Student: The target is a PRD domain-containing protein from Algoriphagus, and the binder is a nanobody. Both chains are numbered sequentially from their first residue.
Target sequence: METKKINSEPLSYFLTLSPGILTETKDFLFDLMEETARAQSIPADRKEDRIYLISHLHRLFAGLEKQRQ
Starting nanobody: QVQLVESGGGVVQAGGSLRLSCAASGSISKYSILAWYRQAPGNVRRLVAAIYVGSDFINYEDSVRGRFTISRDNAENTVSLQMNSLKPEDTAIYYCNVKTGFRFSSNREESWGQGTQVTVSS

The predicted pose of the binder on its target:
Amino acid sequence: METKKINSEPLSYFLTLSPGILTETKDFLFDLMEETARAQSIPADRKEDRIYLISHLHRLFAGLEKQRQ
Amino acid sequence: QVQLVESGGGVVQAGGSLRLSCAASGSISKYSILAWYRQAPGNVRRLVAAIYVGSDFINYEDSVRGRFTISRDNAENTVSLQMNSLKPEDTAIYYCNVKTGFRFSSNREESWGQGTQVTVSS
Repeated sequence: METKKINSEPLSYFLTLSPGILTETKDFLFDLMEETARAQSIPADRKEDRIYLISHLHRLFAGLEKQRQ
Repeated sequence: QVQLVESGGGVVQAGGSLRLSCAASGSISKYSILAWYRQAPGNVRRLVAAIYVGSDFINYEDSVRGRFTISRDNAENTVSLQMNSLKPEDTAIYYCNVKTGFRFSSNREESWGQGTQVTVSS
């Protein structure tokens, strides 16, 4: 099964936004999970879906941060 | 799909502690959400605590925050709930739950245990 290539240009642009962008994004995503969990206006099943997706984005950026050393 | 068996429930006086354990019949490493729910008599089952394994983020119900601690052990395939400073309102059947994805995923797997009773006397 062939793996499709993903164009890296969007990531390259994102990395130019600040020297600490990967750390800043990772930390923001973690804070967003906390804010979502505490939000009174969000139904529980929507909270679960949102936190699930944000948690995997957080893992992605933590991995990219580690790769950059 | 794994089978889940809860243990560690019982009767305890207010202010006491209990540790619940959830043993899985197989590896829990594929699940992204590990949770405990509880159901008091006449009420719906409600979330107590969840681990979102991707980020190690932990969500607690407000009424248990600071008193309960959820944890997991992938080597032992267990999910645990340490319950401290127990109150009569914590009386419920506690259920272990694991999920692979969000509710819209076509590959979502979910398992529930049979429950363990926790009774907190005043």
How does the starting design sit?

Tutor: It lies mainly against the target's helices, using all three CDRs. In CDR2, binder Phe57 packs into a largely greasy patch of target Phe30, Met33, Glu34, Ala37 and Ile51, while binder Tyr52 packs on target Ile51 and Tyr52. In CDR1, Ser32 and Ile33 meet target Tyr52, with Ser32 also hydrogen-bonding to His56 and Ile33 touching Glu48. In CDR3, Lys99 pairs with target Glu48, Arg103 with Asp45 and Asp49, and Phe102 packs nearby. All of this is modelled: every structure, and every effect on binding I describe, comes from a computed interface score and not from an experiment.

Student: Trial 1 is p.Arg103Tyr. In the reference, Arg103 forms salt bridges with target Asp45 and Asp49 and hydrogen-bonds to the backbone of Asp45, though it sits near the like-charged Arg46. What happens?

Tutor: The replacement is predicted to weaken binding greatly, so the reference is unchanged. The model can't settle on a trustworthy placement for Tyr103. A likely reason is charge: tyrosine is neutral and can't replace arginine's salt bridges to the two aspartates.

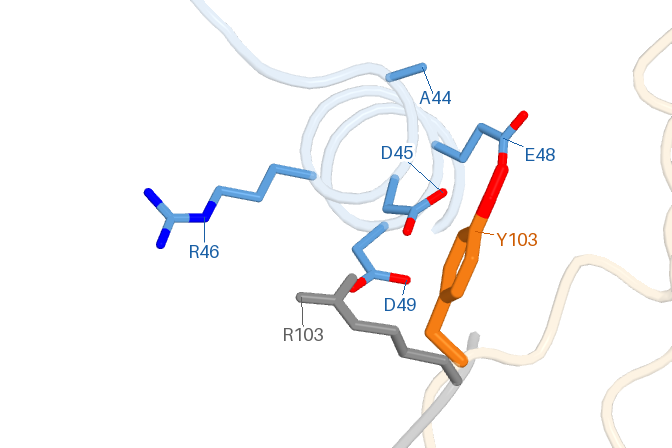
p.Arg103Tyr, with the old side chain in gray, the new one in orange and target residues including Asp45, Glu48 and Asp49 in blue. In every panel, a dashed line is a polar contact in that particular model; some don't hold up in repeat predictions, and the text doesn't count them.

Student: Trial 2 is p.Phe57Val. Phe57 is the residue in the greasy patch, touching target Phe30, Met33, Glu34, Ala37 and Ile51. Is valine enough?

Tutor: It scores far below the reference, which stays as it is. No reliable pose emerges for the variant. Valine is greasy too, but much smaller and not aromatic, so it probably fills the patch poorly.

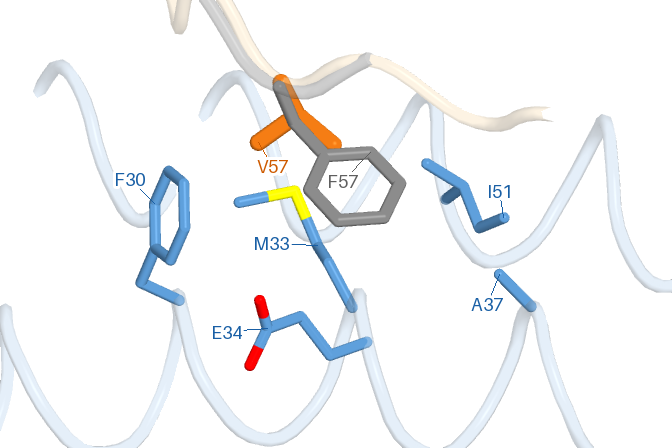
p.Phe57Val laid onto the earlier design's pose, with target Phe30, Met33, Glu34, Ala37 and Ile51.

Student: Trial 3 is p.Gly54Ala, a change of one methyl group. Gly54 only grazes target Ser55, His56 and Arg59. Does so little matter?

Tutor: Yes: it is expected to enhance affinity, and Ala54 is carried forward in the new reference. Ala54 now packs against those same three residues, although Ser32 loses its hydrogen bond to target His56. The added methyl presumably supplies contact that glycine, with no side chain, could not.

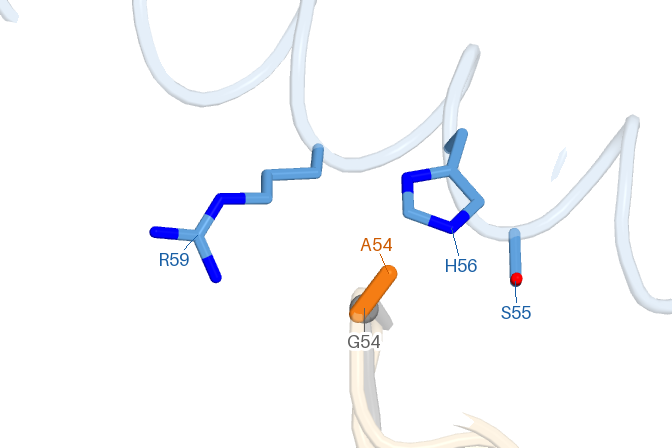
p.Gly54Ala beside target Ser55, His56 and Arg59.

Student: Trial 4 is p.Ser55Asn. Binder Ser55 packs on target Ser55 and His58. Does a larger polar side chain change anything?

Tutor: Hardly: it scores level with the reference, which is kept. Asn55 packs on target Met33 and Ser55 and hydrogen-bonds to His58, while binder Arg108 gains a salt bridge with Glu48. The contacts look richer, yet the prediction doesn't reward them, and nothing in the pose says why.

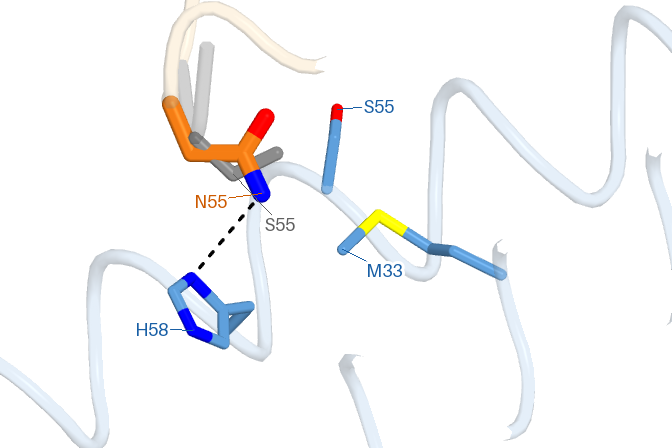
p.Ser55Asn near target Met33, Ser55 and His58.

Student: Trial 5 is p.Ser29Glu, in CDR1. Ser29 has no steady contact with the target. Does a negative charge there do anything?

Tutor: Predicted binding is essentially unchanged, and the reference stands. Glu29 finds no steady partner either, so the new charge probably sits too far from the interface to matter.

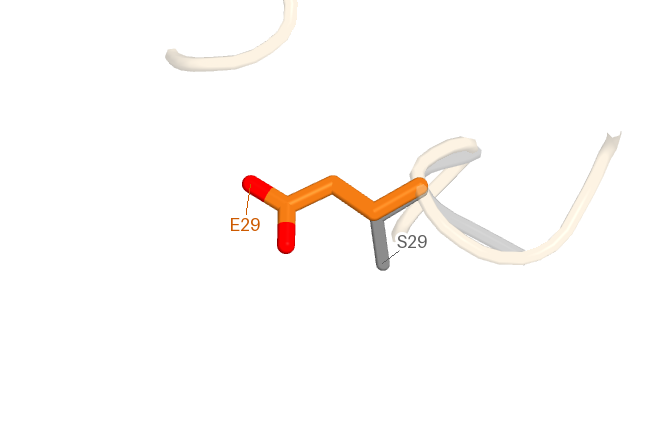
p.Ser29Glu, with no target residue close enough to be drawn.

Student: Trial 6 is p.Tyr52Lys. Binder Tyr52 packs on target Ile51 and Tyr52. Could lysine, long but charged, stand in?

Tutor: It is expected to reduce affinity severely, so Tyr52 stays. The variant has no dependable pose. Lysine lacks an aromatic ring and carries a charge, which likely suits a contact with isoleucine and tyrosine badly.

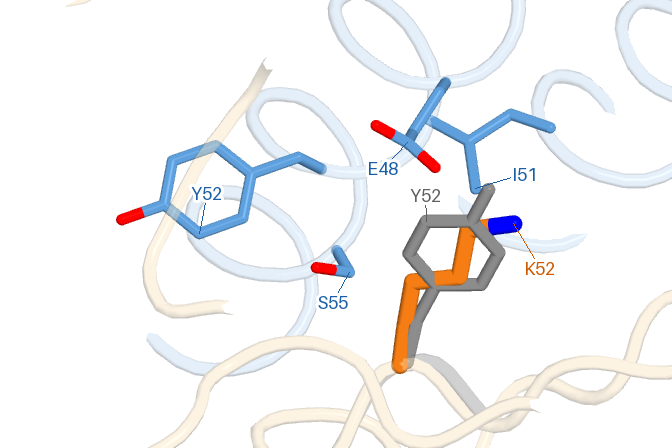
p.Tyr52Lys laid onto the earlier design's pose, with target Glu48, Ile51, Tyr52 and Ser55.

Student: Trial 7 combines p.Tyr52Trp, p.Phe57Asn and p.Phe104Ala. Tyr52 and Phe57 hold the contacts already described, and Phe104 only skims target Asp49. How does the trio fare?

Tutor: It scores far below the reference and is dropped, again without a credible pose. Putting polar asparagine where Phe57 met the greasy patch is a plausible cause, but the trial can't separate the three. In particular, it doesn't tell us whether tryptophan alone would be tolerated at position 52.

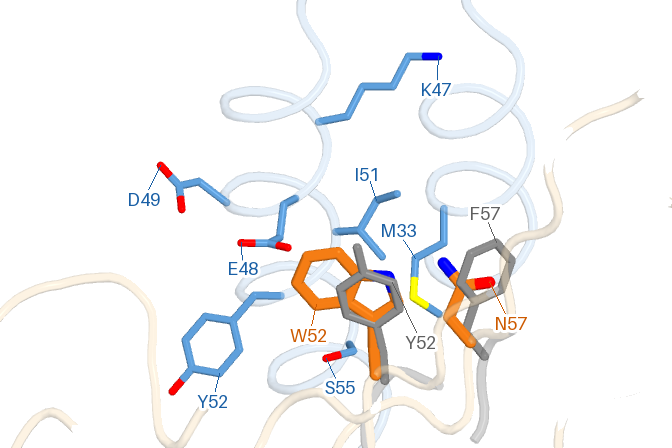
p.Tyr52Trp and p.Phe57Asn laid onto the earlier design's pose, with target residues including Met33, Ile51 and Tyr52.

Student: Trial 8 is p.Tyr52Gly, which removes the side chain that packs on target Ile51 and Tyr52. Can the neighbours compensate?

Tutor: Apparently not. The replacement is predicted to weaken binding drastically, and the reference remains. The model finds no convincing placement. Glycine offers no side chain to cover those two target residues, which probably accounts for the fall.

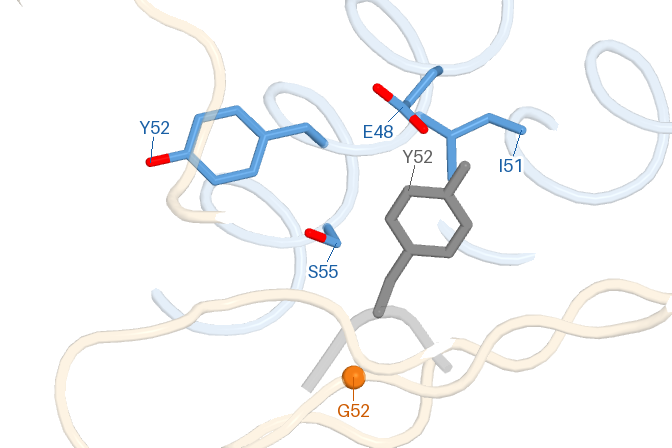
p.Tyr52Gly laid onto the earlier design's pose, with target Glu48, Ile51, Tyr52 and Ser55.

Student: Trial 9 is p.Phe102Pro. Phe102 packs on target Tyr52 and Leu53, so a big aromatic gives way to a compact ring. Which way does it go?

Tutor: It scores above the reference, so Pro102 joins Ala54 in the new one. Pro102 packs on target Asp49 and Tyr52, and Phe104 now packs on Asp49. Arg103, meanwhile, loses its packing on Asp45 and its salt bridge with Asp49. Perhaps the smaller residue lets CDR3 settle differently, but the contacts, some gained and some lost, don't prove it.

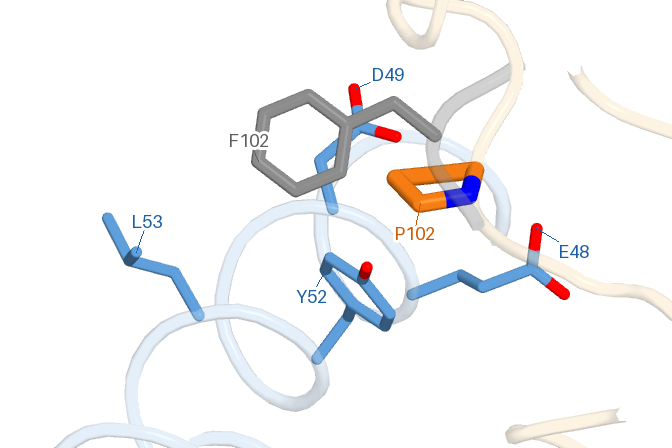
p.Phe102Pro near target Glu48, Asp49, Tyr52 and Leu53.

Student: Trial 10 joins p.Tyr52Ala, p.Lys99Asn and p.Phe104His. Tyr52 keeps its packing, Lys99 its salt bridge with target Glu48, and Phe104 packs on Asp49 and Tyr52. What does the set do?

Tutor: It is expected to reduce affinity by a wide margin, and the reference holds. No pose can be trusted. The set gives up both an aromatic ring at 52 and a positive charge at 99, either of which could be costly; their shares can't be told apart.

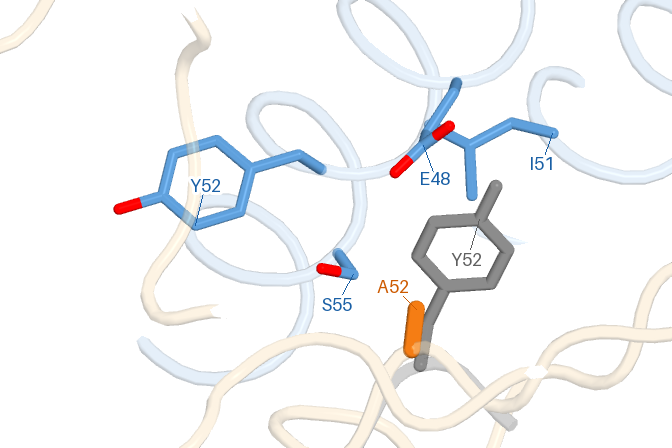
p.Tyr52Ala near target Glu48, Ile51, Tyr52 and Ser55.

Student: Trial 11 is p.Tyr52Val, p.Phe57His and p.Gly101Leu together. Tyr52 and Phe57 are in their usual places, and Gly101 just brushes target Tyr52. Do these fit?

Tutor: The trio scores far below the reference, which doesn't change, and its pose is unreliable. Valine is smaller than tyrosine, and histidine is more polar than phenylalanine, so both greasy contacts may suffer. The effect of Leu101 can't be isolated.

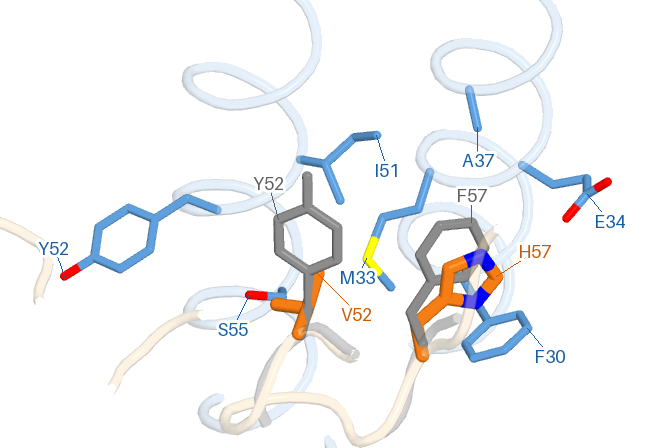
p.Tyr52Val and p.Phe57His laid onto the earlier design's pose, with target residues including Phe30, Met33, Ile51 and Tyr52.

Student: Trial 12 is p.Ser32Pro. In the current reference, Ser32 packs on target Tyr52. Does proline disturb CDR1?

Tutor: No real change is predicted, so Ser32 stays. Pro32 packs on the same tyrosine, which may be why little shifts. Elsewhere, binder Ser55 gains hydrogen bonds to His58 and to the backbone of target Ser55, and Arg103 packs on Asp45, without a visible benefit.

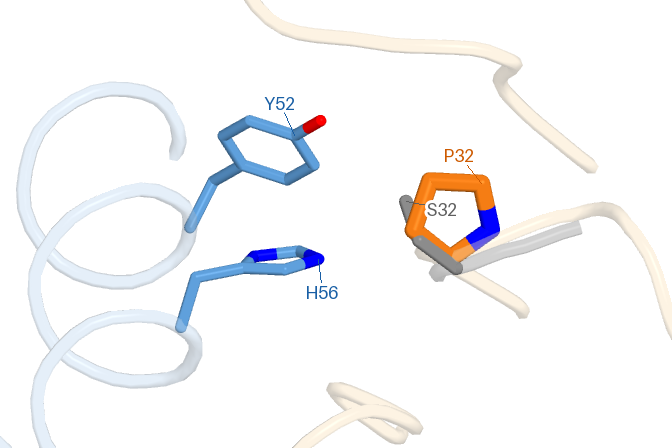
p.Ser32Pro near target Tyr52 and His56.

Student: Trial 13 is p.Lys99Pro. Lys99 packs on target Glu48 and forms a salt bridge with it. How much rests on that one pair?

Tutor: A great deal, it seems: the replacement is predicted to weaken binding sharply, and the reference is kept. Pro99 has no steady target contact, and Ile33 loses its packing on Glu48. Binder Tyr37 hydrogen-bonds to Glu48 and Leu47 packs on it, but these don't make up the difference. The likeliest reason is the loss of the positive charge facing Glu48.

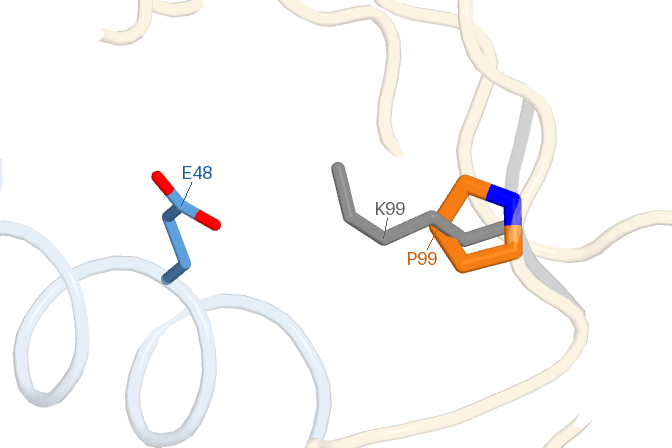
p.Lys99Pro beside target Glu48.

Student: Trial 14 brings p.Tyr52Asn, p.Phe57Leu and p.Gly101Ala. The first two residues carry the CDR2 packing, and Gly101 barely reaches target Tyr52. Leucine is at least greasy; does that help?

Tutor: Not visibly. The set scores far below the reference, which survives, and the model gives no firm pose. Asparagine is polar and has no aromatic ring, which is a fair suspect, but Leu57 and Ala101 can't be judged separately.

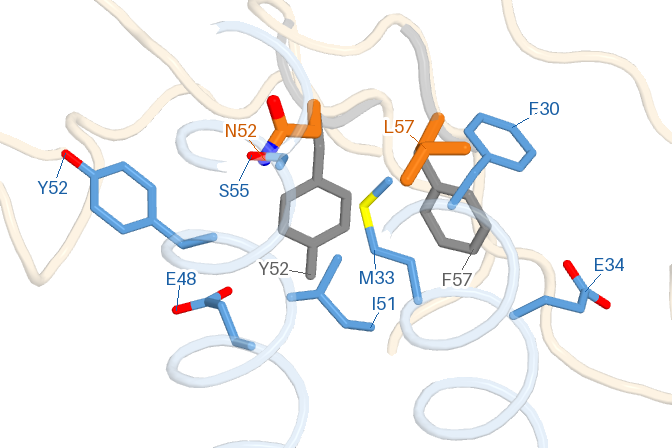
p.Tyr52Asn and p.Phe57Leu laid onto the earlier design's pose, with target residues including Phe30, Met33, Ile51 and Tyr52.

Student: Trial 15 combines p.Val53Pro, p.Arg103Ala and p.Phe104Ser. Val53 has no steady contact, Arg103 now scarcely meets target Asp49, and Phe104 packs on Asp49 and Tyr52. Does trimming CDR3 hurt?

Tutor: On the contrary, the trio is expected to enhance affinity, and all three replacements enter the new reference with Ala54 and Pro102. Ala103 hydrogen-bonds through its backbone to target Glu48, Ser104 hydrogen-bonds to Asp49, and Pro102 adds packing on Glu48. Pro53 still touches nothing steadily. Small and polar residues may suit this acidic edge, but the gain belongs to the set. Arg103 had also lost most of its contacts by this point, unlike in trial 1.

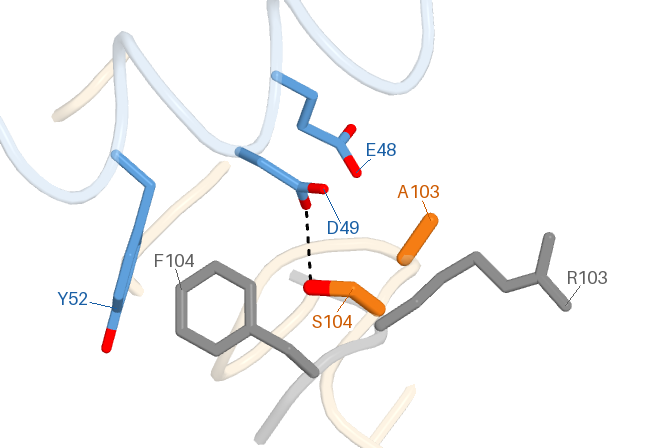
p.Arg103Ala and p.Phe104Ser near target Glu48, Asp49 and Tyr52.

Student: Trial 16 is p.Ile33Val, p.Ser55Leu and p.Lys99His. Ile33 packs on target Glu48 and Tyr52, binder Ser55 on target Ser55 and His58, and Lys99 pairs with Glu48. What is the verdict?

Tutor: The combination is predicted to weaken binding heavily, so the reference stays put. No placement is reliable. Histidine is a less dependable positive charge than lysine, which may matter opposite Glu48, but Val33 and Leu55 could contribute as well.

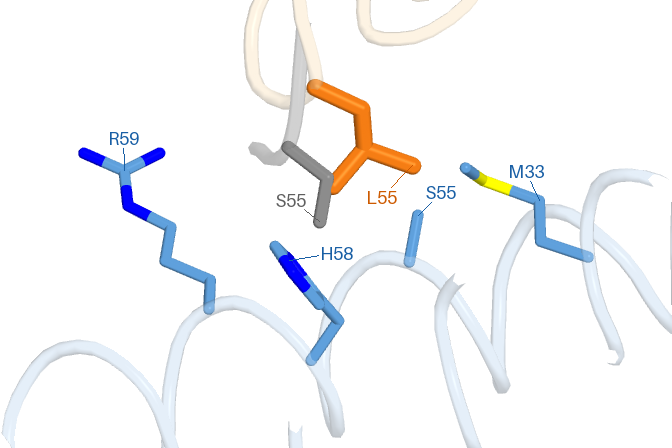
p.Ser55Leu near target Met33, Ser55, His58 and Arg59.

Student: Trial 17 is p.Phe57Tyr, p.Pro102Thr and p.Ser104Phe. Phe57 fills the greasy patch, Pro102 packs on target Glu48, Asp49 and Tyr52, and Ser104 hydrogen-bonds to Asp49. Is this an upgrade?

Tutor: No, it scores clearly below the reference, though the pose holds. Tyr57 keeps the patch contacts and adds a hydrogen bond to Glu34, Thr102 gains one to Asp49, and Phe104 packs on Asp49, Tyr52 and Leu53. Ala103 loses its backbone hydrogen bond to Glu48. That loss may contribute, but the contacts don't really explain the drop.

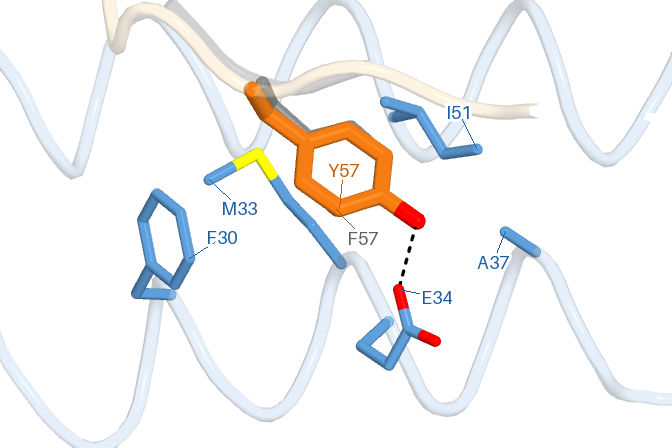
p.Phe57Tyr near target Phe30, Met33, Glu34, Ala37 and Ile51.

Student: Which design stands at the end?

Tutor: The reference from trial 15, carrying Pro53, Ala54, Pro102, Ala103 and Ser104. It scores far above the starting design, and its modelled interface is held with moderate confidence.
Final design: QVQLVESGGGVVQAGGSLRLSCAASGSISKYSILAWYRQAPGNVRRLVAAIYPASDFINYEDSVRGRFTISRDNAENTVSLQMNSLKPEDTAIYYCNVKTGPASSSNREESWGQGTQVTVSS

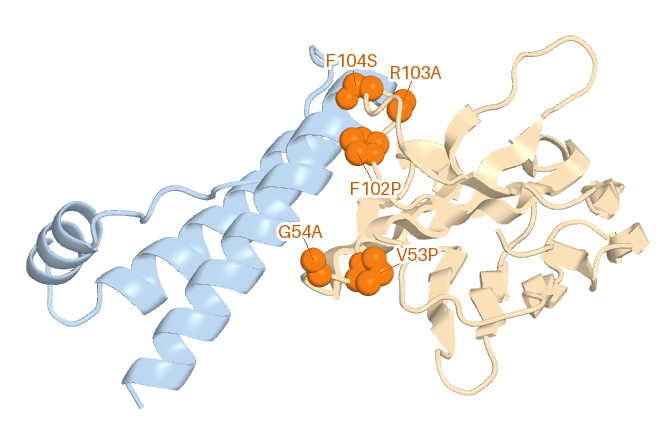
The whole final complex, with the target in pale blue, the binder in pale orange and the side chains that differ from the start as orange spheres.

Student: So what does this target want from a binder?

Tutor: The predictions favor three anchors. At binder position 52 they favor tyrosine, against target Ile51 and Tyr52: lysine and glycine each fail alone, and every combination that changes it fails too. At 57 they favor a large aromatic for the patch around Phe30, Met33, Ala37 and Ile51. Valine alone fails there, while tyrosine keeps the contacts but appears only in a weaker set. At 99 they favor lysine facing Glu48; proline alone fails, and asparagine and histidine appear only in failed sets.

Around these anchors, small residues do well. Alanine beats glycine at 54, and proline beats phenylalanine at 102. Ala103 and Ser104 look good beside Glu48 and Asp49, but they arrived with Pro53, so their separate worth is unknown. Arginine at 103 seemed important only before CDR3 changed. Positions 29, 32 and 55 tolerate the single replacements tried, with little to gain.

What to avoid, then, is shrinking or charging position 52, shrinking the side chain at 57, or removing the positive charge at 99. Extra hydrogen bonds are no guarantee either: trials 4 and 17 both add some without a better prediction.